# Fitting a helical minibinder to the loops of a NUDIX protein

The site on this NUDIX domain-containing protein from Actinomycetes posed a mixed chemical problem. Built mostly from loops, it set hydrophobic side chains among arginines, glutamates and backbone polar groups. A binder had to cover the greasy surfaces while leaving nearby charges with either a partner or access to water.

Target sequence: MEPSKHFGVYAVWRQDGRIVLVRKARGPYVGLLDLPGGSPEPGESELMTLRRELQEECGVELVRVVDSAVFEFQVDRDSFARSIDFTHSGVVSRVEVASDVVEDITAEDARGVVLATAADAGMFSPLVVEALRHFPDLAP

Starting minibinder, 90 residues: GRFSPAFRRKRRDLQSLFLDGQDVLKDARRAGNRRLSARLEAALEEARVFLQNGEDLRELARVLSRVADVVFEAMRQSPAFREFMALQAR

Here is the predicted structure of the unmutated complex.
């Protein structure tokens, strides 16, 4: 199996007592609920990346980053239980956004937004679990 | 390029789901689940057609949503995903 690495910047916040997640269509977390975010494009700062990803995936404007945590962890199984050698690293940030997400998002907006509750915890990606270790008061 | 970043991202998503959907279709067929197999076949055919020459972002988003719904339903029933969920619960 070939090692792979992915660096990303991600946001976590609550809306009406639920956490804003996205269902993954690609990658080792396909089918799971994951944090909005992604990797910087060439020339982007981490803040620029976070602002862009929140607009693209959730249709919201970033107001401020309240707190951040650097993370790095290994993932040995993808969501098909296939053995992988995957290093997921990056920054997860507690944020404030200018508006609530709208779950009925059109084709041009972010897709797969889920306002997750505790009942959804079995479907959380390893990244969501990691973020809630850093910000346990945000756990739904 | 000639397509927006949003279009390119969603197209990559659809292409990935098409490939993963082929794997879950094999699982559904092996399980004898004829209804799910038929739904997967229809969804994957829709994906295949769009991937050949589709250019409209609204159509892409609708196709992606329909295909994702079927593939994720089938994935949750697959032995591989059930194994993954059991590992996660520990």
């Amino acid at each position: 199996m070939e090692p792979s690495k992915h660096f990303g910047v991600y946001a976590v916040w609550r809306q009406d007592g639920r956490i804003v997640l996205v269902r993954k269509a690609r990658g080792p977390y396909v089918g799971l609920l994951d944090l909005p975010g992604g990797s910087p494009e060439p020339g982007e700062s981490e803040l620029m990346t976070l602002r862009r990803e929140l607009q693209e995936e959730c249709g919201v404007e970033l107001v401020r980053v309240v707190d951040s945590a650097v993370f790095e962890f290994q993932v040995d199984r993808d969501s098909f239980a296939r053995s992988i050698d995957f290093t997921h690293s990056g920054v997860v940030s507690r944020v404030e956004v200018a508006s609530d997400v709208v779950e009925d998002i059109t084709a041009e907006d972010a897709r797969g937004v889920v306002l997750a509750t505790a009942a959804d915890a079995g479907m959380f990606s390893p990244l969501v679990v990691e973020a809630l270790r850093h910000f346990p008061d945000l756990a739904p | 390029g000639r397509f927006s970043p949003a279009f390119r991202r969603k197209r990559r998503d659809l292409q990935s789901l098409f490939l993963d959907g082929q794997d879950v279709l094999k699982d559904a067929r092996r399980a004898g689940n004829r209804r799910l197999s038929a739904r997967l076949e229809a969804a994957l055919e829709e994906a295949r057609v769009f991937l050949q020459n589709g250019e409209d972002l609204r159509e892409l988003a609708r196709v992606l949503s329909r295909v994702a719904d079927v593939v994720f339903e089938a994935m949750r029933q697959s032995p591989a995903f059930r194994e993954f969920m059991a590992l996660q619960a520990r």

All structures and binding effects described here were computed, and none was measured in an experiment. Each round made replacements in the parent sequence, meaning the best binder design up to that point.

## Helices 1 and 3 against the target's loops

In round 1, L64M/F72I ranked far lower than the starting design. Binder Phe72 had rested against target Arg23 and Gly31, whereas isoleucine reached only Gly31. The new Met64 just grazed target Ala25, from which binder Asp13 and Leu17 came away. A branched side chain may have covered this loop less well than a flat ring, though either replacement could have been responsible.

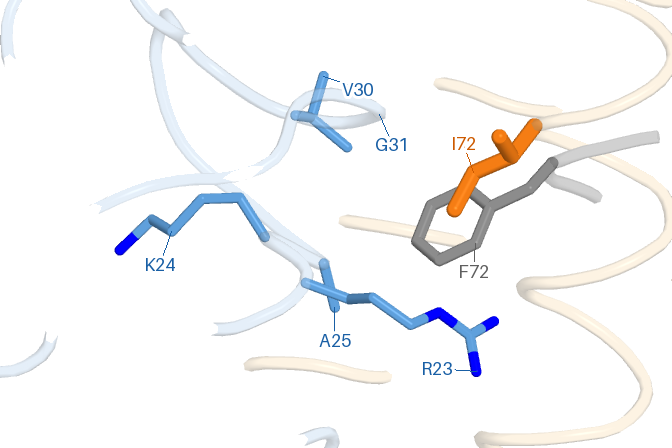
F72I beside target Arg23, Val30 and Gly31, with the old side chain in gray, the new one in orange and target residues in blue. These views use one predicted model apiece and draw its polar contacts as dashes; the text goes by what most predictions agree on, which may be fewer bonds.

D20N/S65G, in round 2, was predicted to boost binding and became the parent sequence. Like the aspartate before it, binder Asn20 lay against target Phe80, but its neutral amide also formed a hydrogen bond with target Arg82. Binder position 65 had no lasting contact before or after, while binder Ser16 gained a hydrogen bond to the backbone of target Ala25. The added hydrogen bonding plausibly helped.

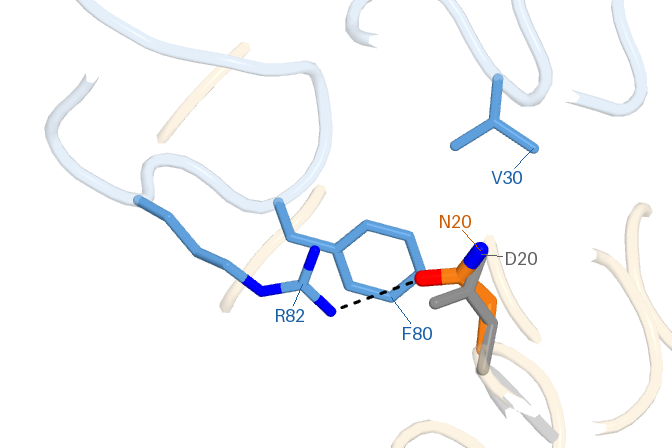
D20N with target Val30, Phe80 and Arg82.

With A6R/M75F in round 3, predicted affinity increased, and both replacements were carried forward. Binder position 6 stayed clear of the target. Binder Phe75 kept methionine's contacts with target Gly31, Ser79 and Phe80 and exchanged Val30 for Leu32, suggesting that a rigid ring fitted well between these loops. A salt bridge also appeared between binder Asp69 and target Arg23.

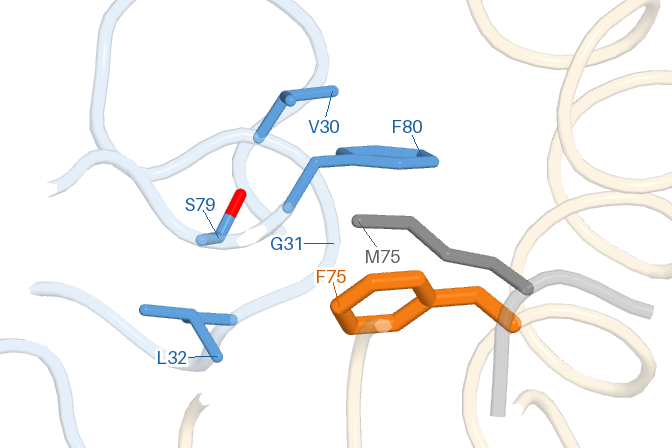
M75F among target Val30, Gly31, Leu32, Ser79 and Phe80.

Round 4 introduced N20L/D69E, and the modelled interaction got much weaker. Binder Leu20 still touched target Phe80, but a hydrocarbon side chain could not hydrogen-bond to target Arg82. Binder Glu69, although still acidic, lost the salt bridge to target Arg23. Preserving size or charge thus did not preserve the polar contacts, and the pair was discarded.

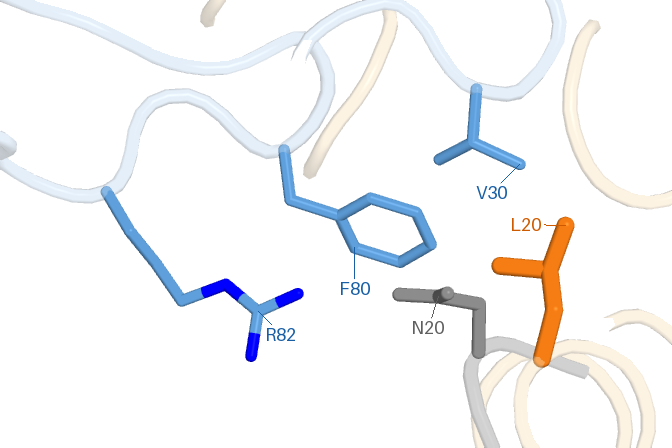
N20L near target Val30, Phe80 and Arg82.

G65R/R76G left the ranking essentially unchanged in round 5, so the parent sequence stayed. Binder position 65 went from brushing target Arg23 to brushing Asp104, Ile105, Thr106 and Ala110, while removing the side chain of binder Arg76 loosened its contact with target Met123. The binder's Asp69 salt bridge disappeared, perhaps offset by new polar contacts from its Arg6 and Lys10 to target Glu108.

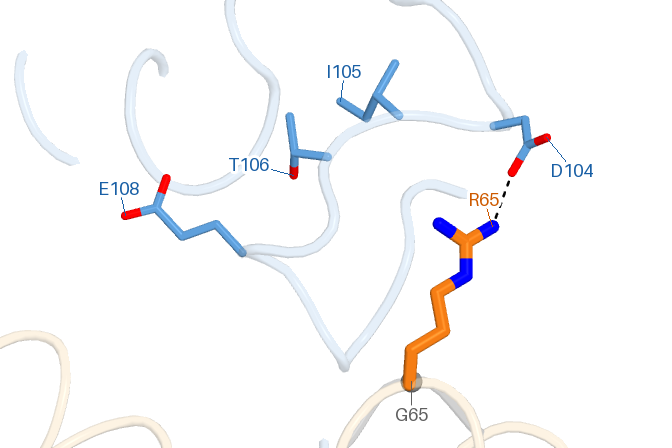
G65R alongside target Asp104, Ile105, Thr106 and Glu108.

The round 6 variant, V24A/F75Y, was predicted to bind worse and was dropped. Shortening binder Val24 removed most of its contact with target Phe80. Binder Tyr75 met target Val30 and Phe80 but gave up Gly31, Leu32 and Ser79. Its hydroxyl may have been hard to accommodate between the loops, although the thinner packing from alanine could also have mattered.

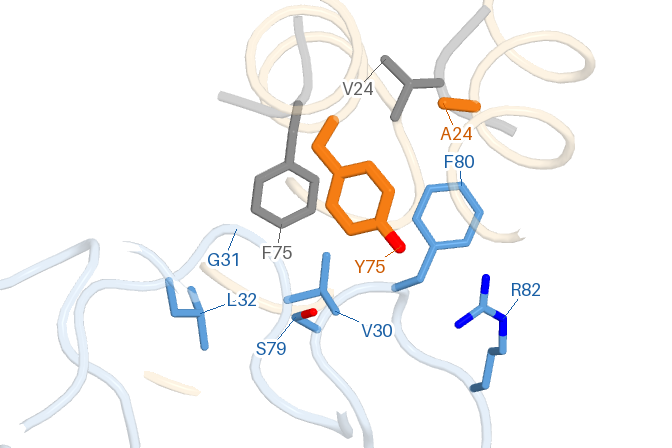
V24A/F75Y with target Val30, Gly31, Leu32, Ser79 and Phe80.

## The charged edges

In round 7, R9Y/Q88D sharply decreased predicted affinity and was not kept. Arg9, on binder helix 1, had formed salt bridges with target Glu53, Glu56 and Glu57. Tyrosine instead lay against target Ala25 and Gly112 and hydrogen-bonded to the Arg23 backbone, with the whole binder shifted. Binder Asp88 also lost glutamine's hydrogen bond to the backbone of target Phe124. The positive charge may have helped hold the binder in position.

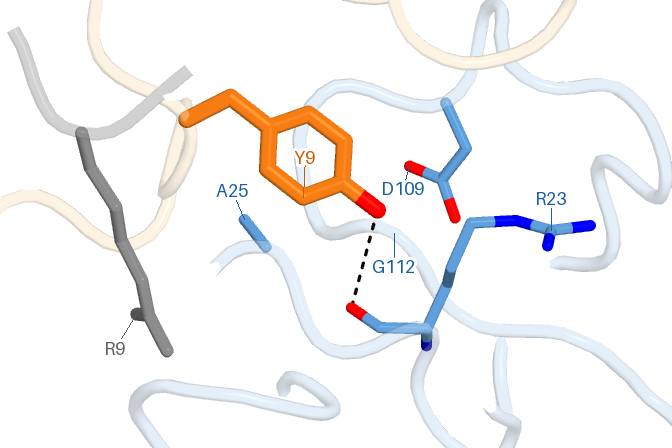
R9Y near target Arg23, Ala25, Asp109 and Gly112, with the old binder laid onto the new pose.

G65N/L87D ranked lower in round 8 and was set aside. Binder Asn65 only skimmed target Ile105, Thr106 and Ala110. On helix 4, binder Leu87 had leaned on target Arg77, and aspartate turned that contact into a salt bridge. Charged groups must shed water to pair, so the bridge may have been worth less than the packing it replaced, but the contacts alone did not explain the decline.

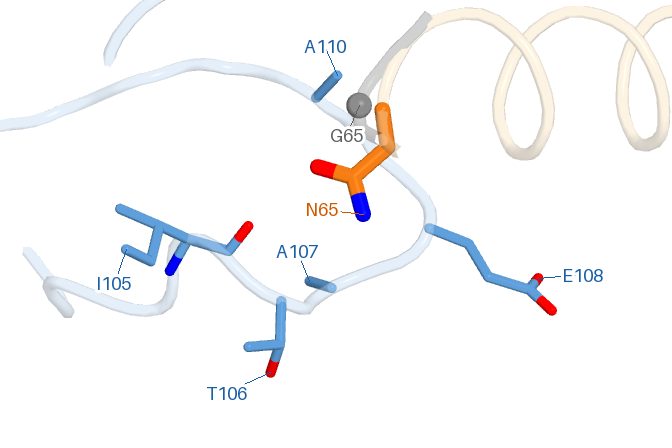
G65N beside target Ile105, Thr106 and Ala110.

## The central patch around target Gly31 and Phe80

Round 9 tried D23E/F72W, which was predicted to diminish binding greatly and was rejected. Binder Asp23 had touched target Phe80 and paired with Arg82, but the longer glutamate made only glancing contact with either. Binder Trp72 retained target Arg23 and Gly31 and traded Lys24 for Val30. The binder also lost its Asn20 hydrogen bond and Leu17 packing, as though the added bulk had unsettled the fit.

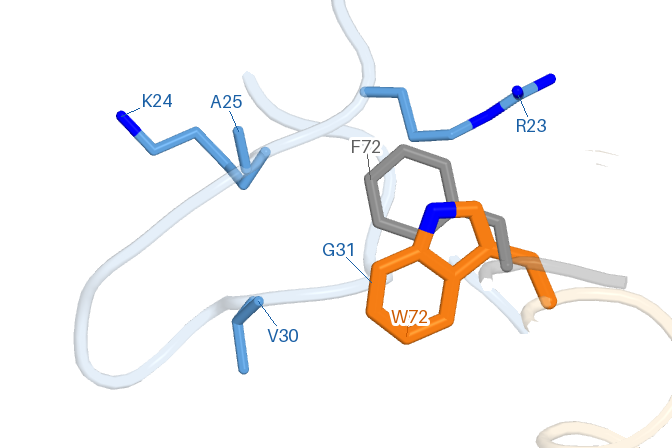
F72W against target Arg23, Lys24, Ala25, Val30 and Gly31.

R62N/A68Y weakened the modelled interaction in round 10, leaving the parent sequence in place. Binder position 62 had no persistent contact in either form. Binder Ala68 had scarcely reached target Arg23, whereas tyrosine covered Arg23, Lys24 and Ala25. Meanwhile binder Phe72 lost its contact with that arginine, so the neighbouring rings may have competed for one surface.

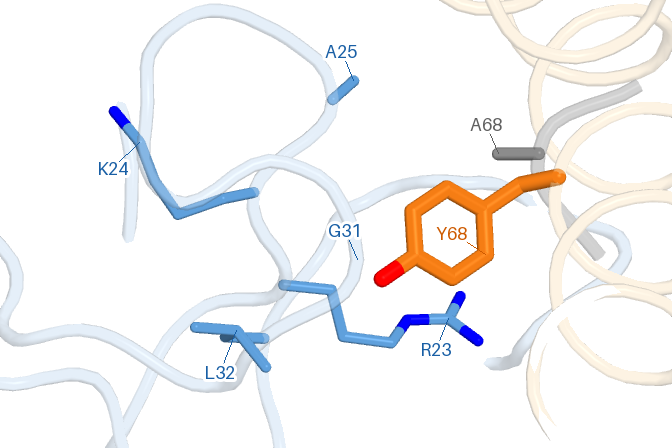
A68Y next to target Arg23, Lys24 and Ala25.

F75A/F81Y, in round 11, was predicted to bind far worse and went no further. Binder Ala75 retained only target Phe80, while binder Tyr81 left target Leu32 and Met123 for Ser79. Neighbouring helix 4 contacts were lost too. Both replacements withdrew hydrophobic cover from target Leu32, a likely contributor to the decline.

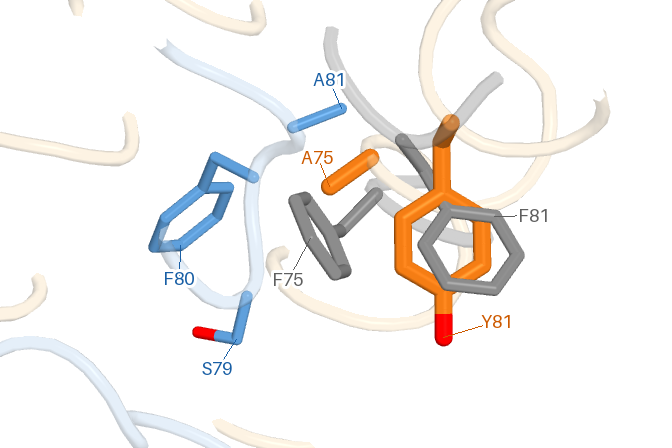
F75A/F81Y near target Ser79, Phe80 and Ala81, with the old binder superimposed on the new pose.

After L17I/F81I in round 12, predicted affinity was about the same, and the parent sequence was retained. Binder Ile17 touched target Ala25 just as leucine had. Binder Ile81 kept target Met123 but lost Leu32, while the binder's Phe72, Phe75 and Phe84 picked up target Val30, Met123 and Pro126, respectively. The surrounding rings appeared able to compensate for a smaller hydrophobic residue.

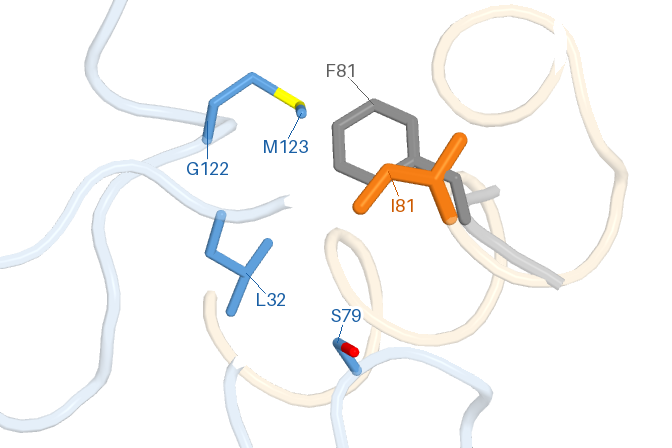
F81I with target Leu32, Ser79, Gly122 and Met123.

Round 13's L17V/M85K ranked about level with the parent sequence and was not adopted. Binder Val17 still reached target Ala25, and binder Lys85 settled against target Gly122, which methionine had only brushed. Together with the previous round, this suggested that several aliphatic shapes could serve at binder position 17.

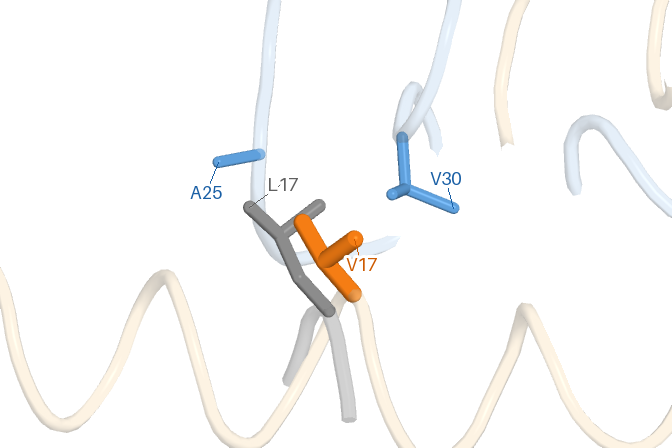
L17V beside target Ala25 and Val30.

## Helix 4 and the rim of the interface

In round 14, A61Q/F84Y ranked higher and became the parent sequence. Binder position 61 remained marginal, its light contacts moving from target Glu108 and Asp109 to Ala107 and Ala110. Binder Tyr84 preserved the ring's packing with target Leu32 and Ser79 and added Asp78, a partly polar setting that may have suited a hydroxyl. Farther away, binder Arg9 paired with target Glu41 and binder Phe72 reached target Ala25, so the gain could not be assigned to tyrosine alone.

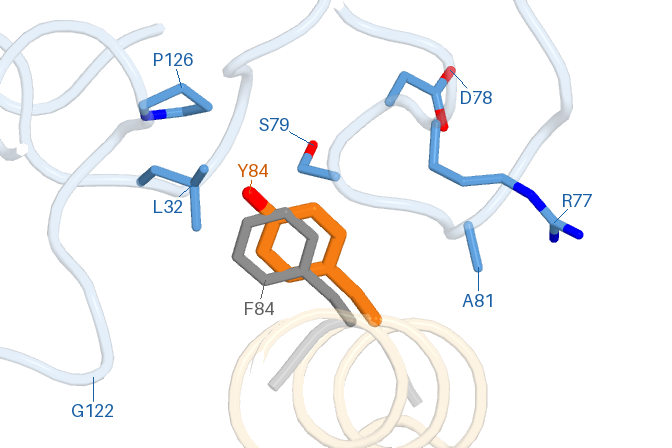
F84Y among target Leu32, Arg77, Asp78 and Ser79.

G65L/R76D made no appreciable difference to predicted binding in round 15 and was not carried forward. Binder Leu65 made firmer contact with target Ala110 than glycine had. Binder position 76 left target Met123 and, as aspartate, took over the salt bridge to target Arg23 from binder Asp69. Binder Asn20 lost its contacts with target Phe80 and Arg82, so gains and losses may have cancelled.

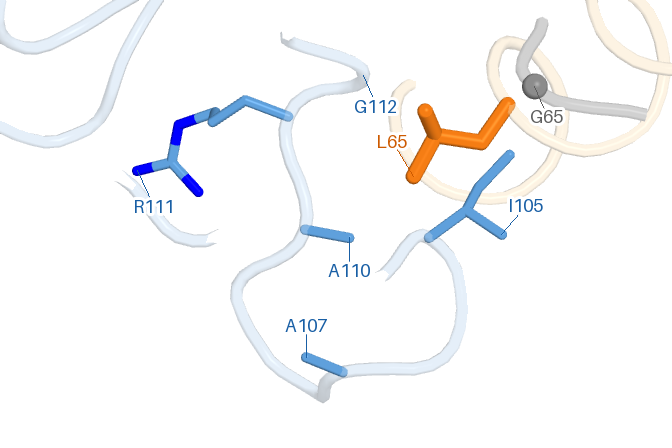
G65L near target Ile105, Ala107 and Ala110.

With R6K/R62L in round 16, the modelled interaction held steady, and the parent sequence stayed. Binder Lys6 and Leu62 touched target Glu56 and Glu108, respectively, as the arginines had. New salt bridges joined binder Lys6 to target Asp109 and binder Asp69 to target Arg111. They brought no evident benefit, possibly because water competes well for charges at an interface's rim.

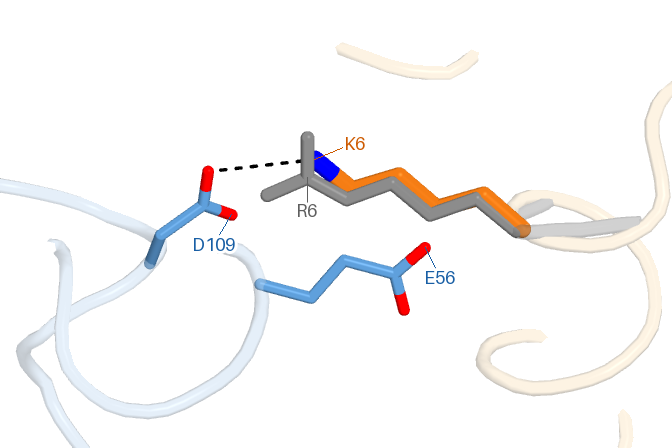
R6K with target Glu56 and Asp109.

Round 17 made F75M/Y84F, restoring the starting residues at both positions, and predicted affinity decreased. Binder Met75 kept target Gly31, Ser79 and Phe80 and added Val30, while binder Phe84 had the same partners as tyrosine. These direct contacts did not explain the result, although binder Phe72 came away from target Lys24 and Ala25. The reversal was not kept, and it supported Phe75 and Tyr84 as a pair without separating their contributions.

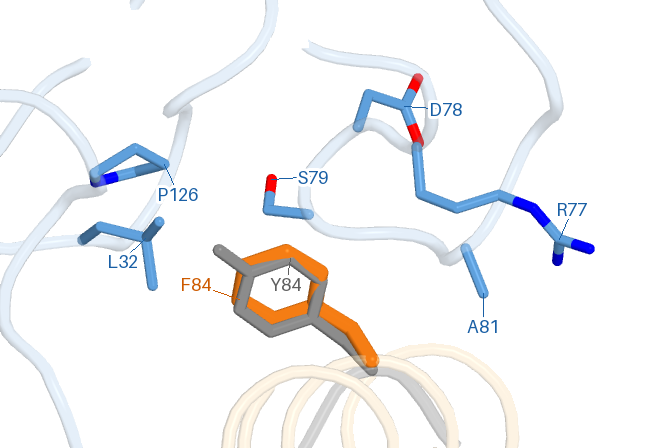
Y84F beside target Leu32, Arg77, Asp78 and Ser79.

## The interface as a whole

The best design was the one from round 14, carrying A6R/D20N/A61Q/S65G/M75F/F84Y. It ranked far higher than the starting design, and its interface was predicted with confidence.

Final sequence: GRFSPRFRRKRRDLQSLFLNGQDVLKDARRAGNRRLSARLEAALEEARVFLQNGEDLRELQRVLGRVADVVFEAFRQSPAFREYMALQAR

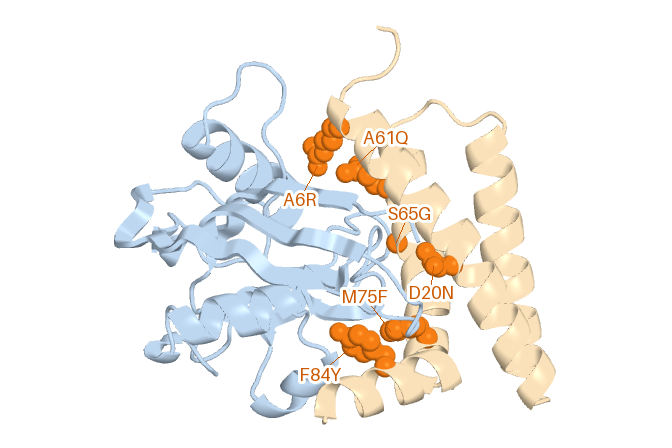
The final complex, with the target in pale blue, the binder in pale orange and side chains that differ from the start as orange spheres.

Because replacements came in pairs, preferences at single positions remained inferences. The predictions favored an aromatic centre on the binder: Phe72 against target Arg23 to Ala25 and Gly31, Phe75 between target Gly31 and Phe80, and Tyr84 beside target Leu32, Asp78 and Ser79. Around it they favored hydrophobic support, with binder Val24 on target Phe80, phenylalanine or isoleucine at binder position 81 on target Met123, and leucine, isoleucine or valine at binder position 17 on target Ala25.

Among polar residues, the predictions favored binder Arg9 facing the target's glutamates, and the short side chains of binder Asn20 and Asp23 facing target Arg82. Binder positions 6, 62, 65, 76 and 85 accepted different side chains in at least some pairings, and the binder's Asp69 salt bridge could be lost without a predicted penalty when other contacts formed.

The changes to avoid, on these predictions, were swapping the binder's Phe72 for a branched or larger residue, shrinking Phe75, adding a hydroxyl at position 75 or 81, crowding position 68, making position 20 hydrophobic and removing the charge at position 9. Extra salt bridges at the rim did not reliably raise predicted affinity, and the favored designs combined closely fitted rings with well-placed polar partners.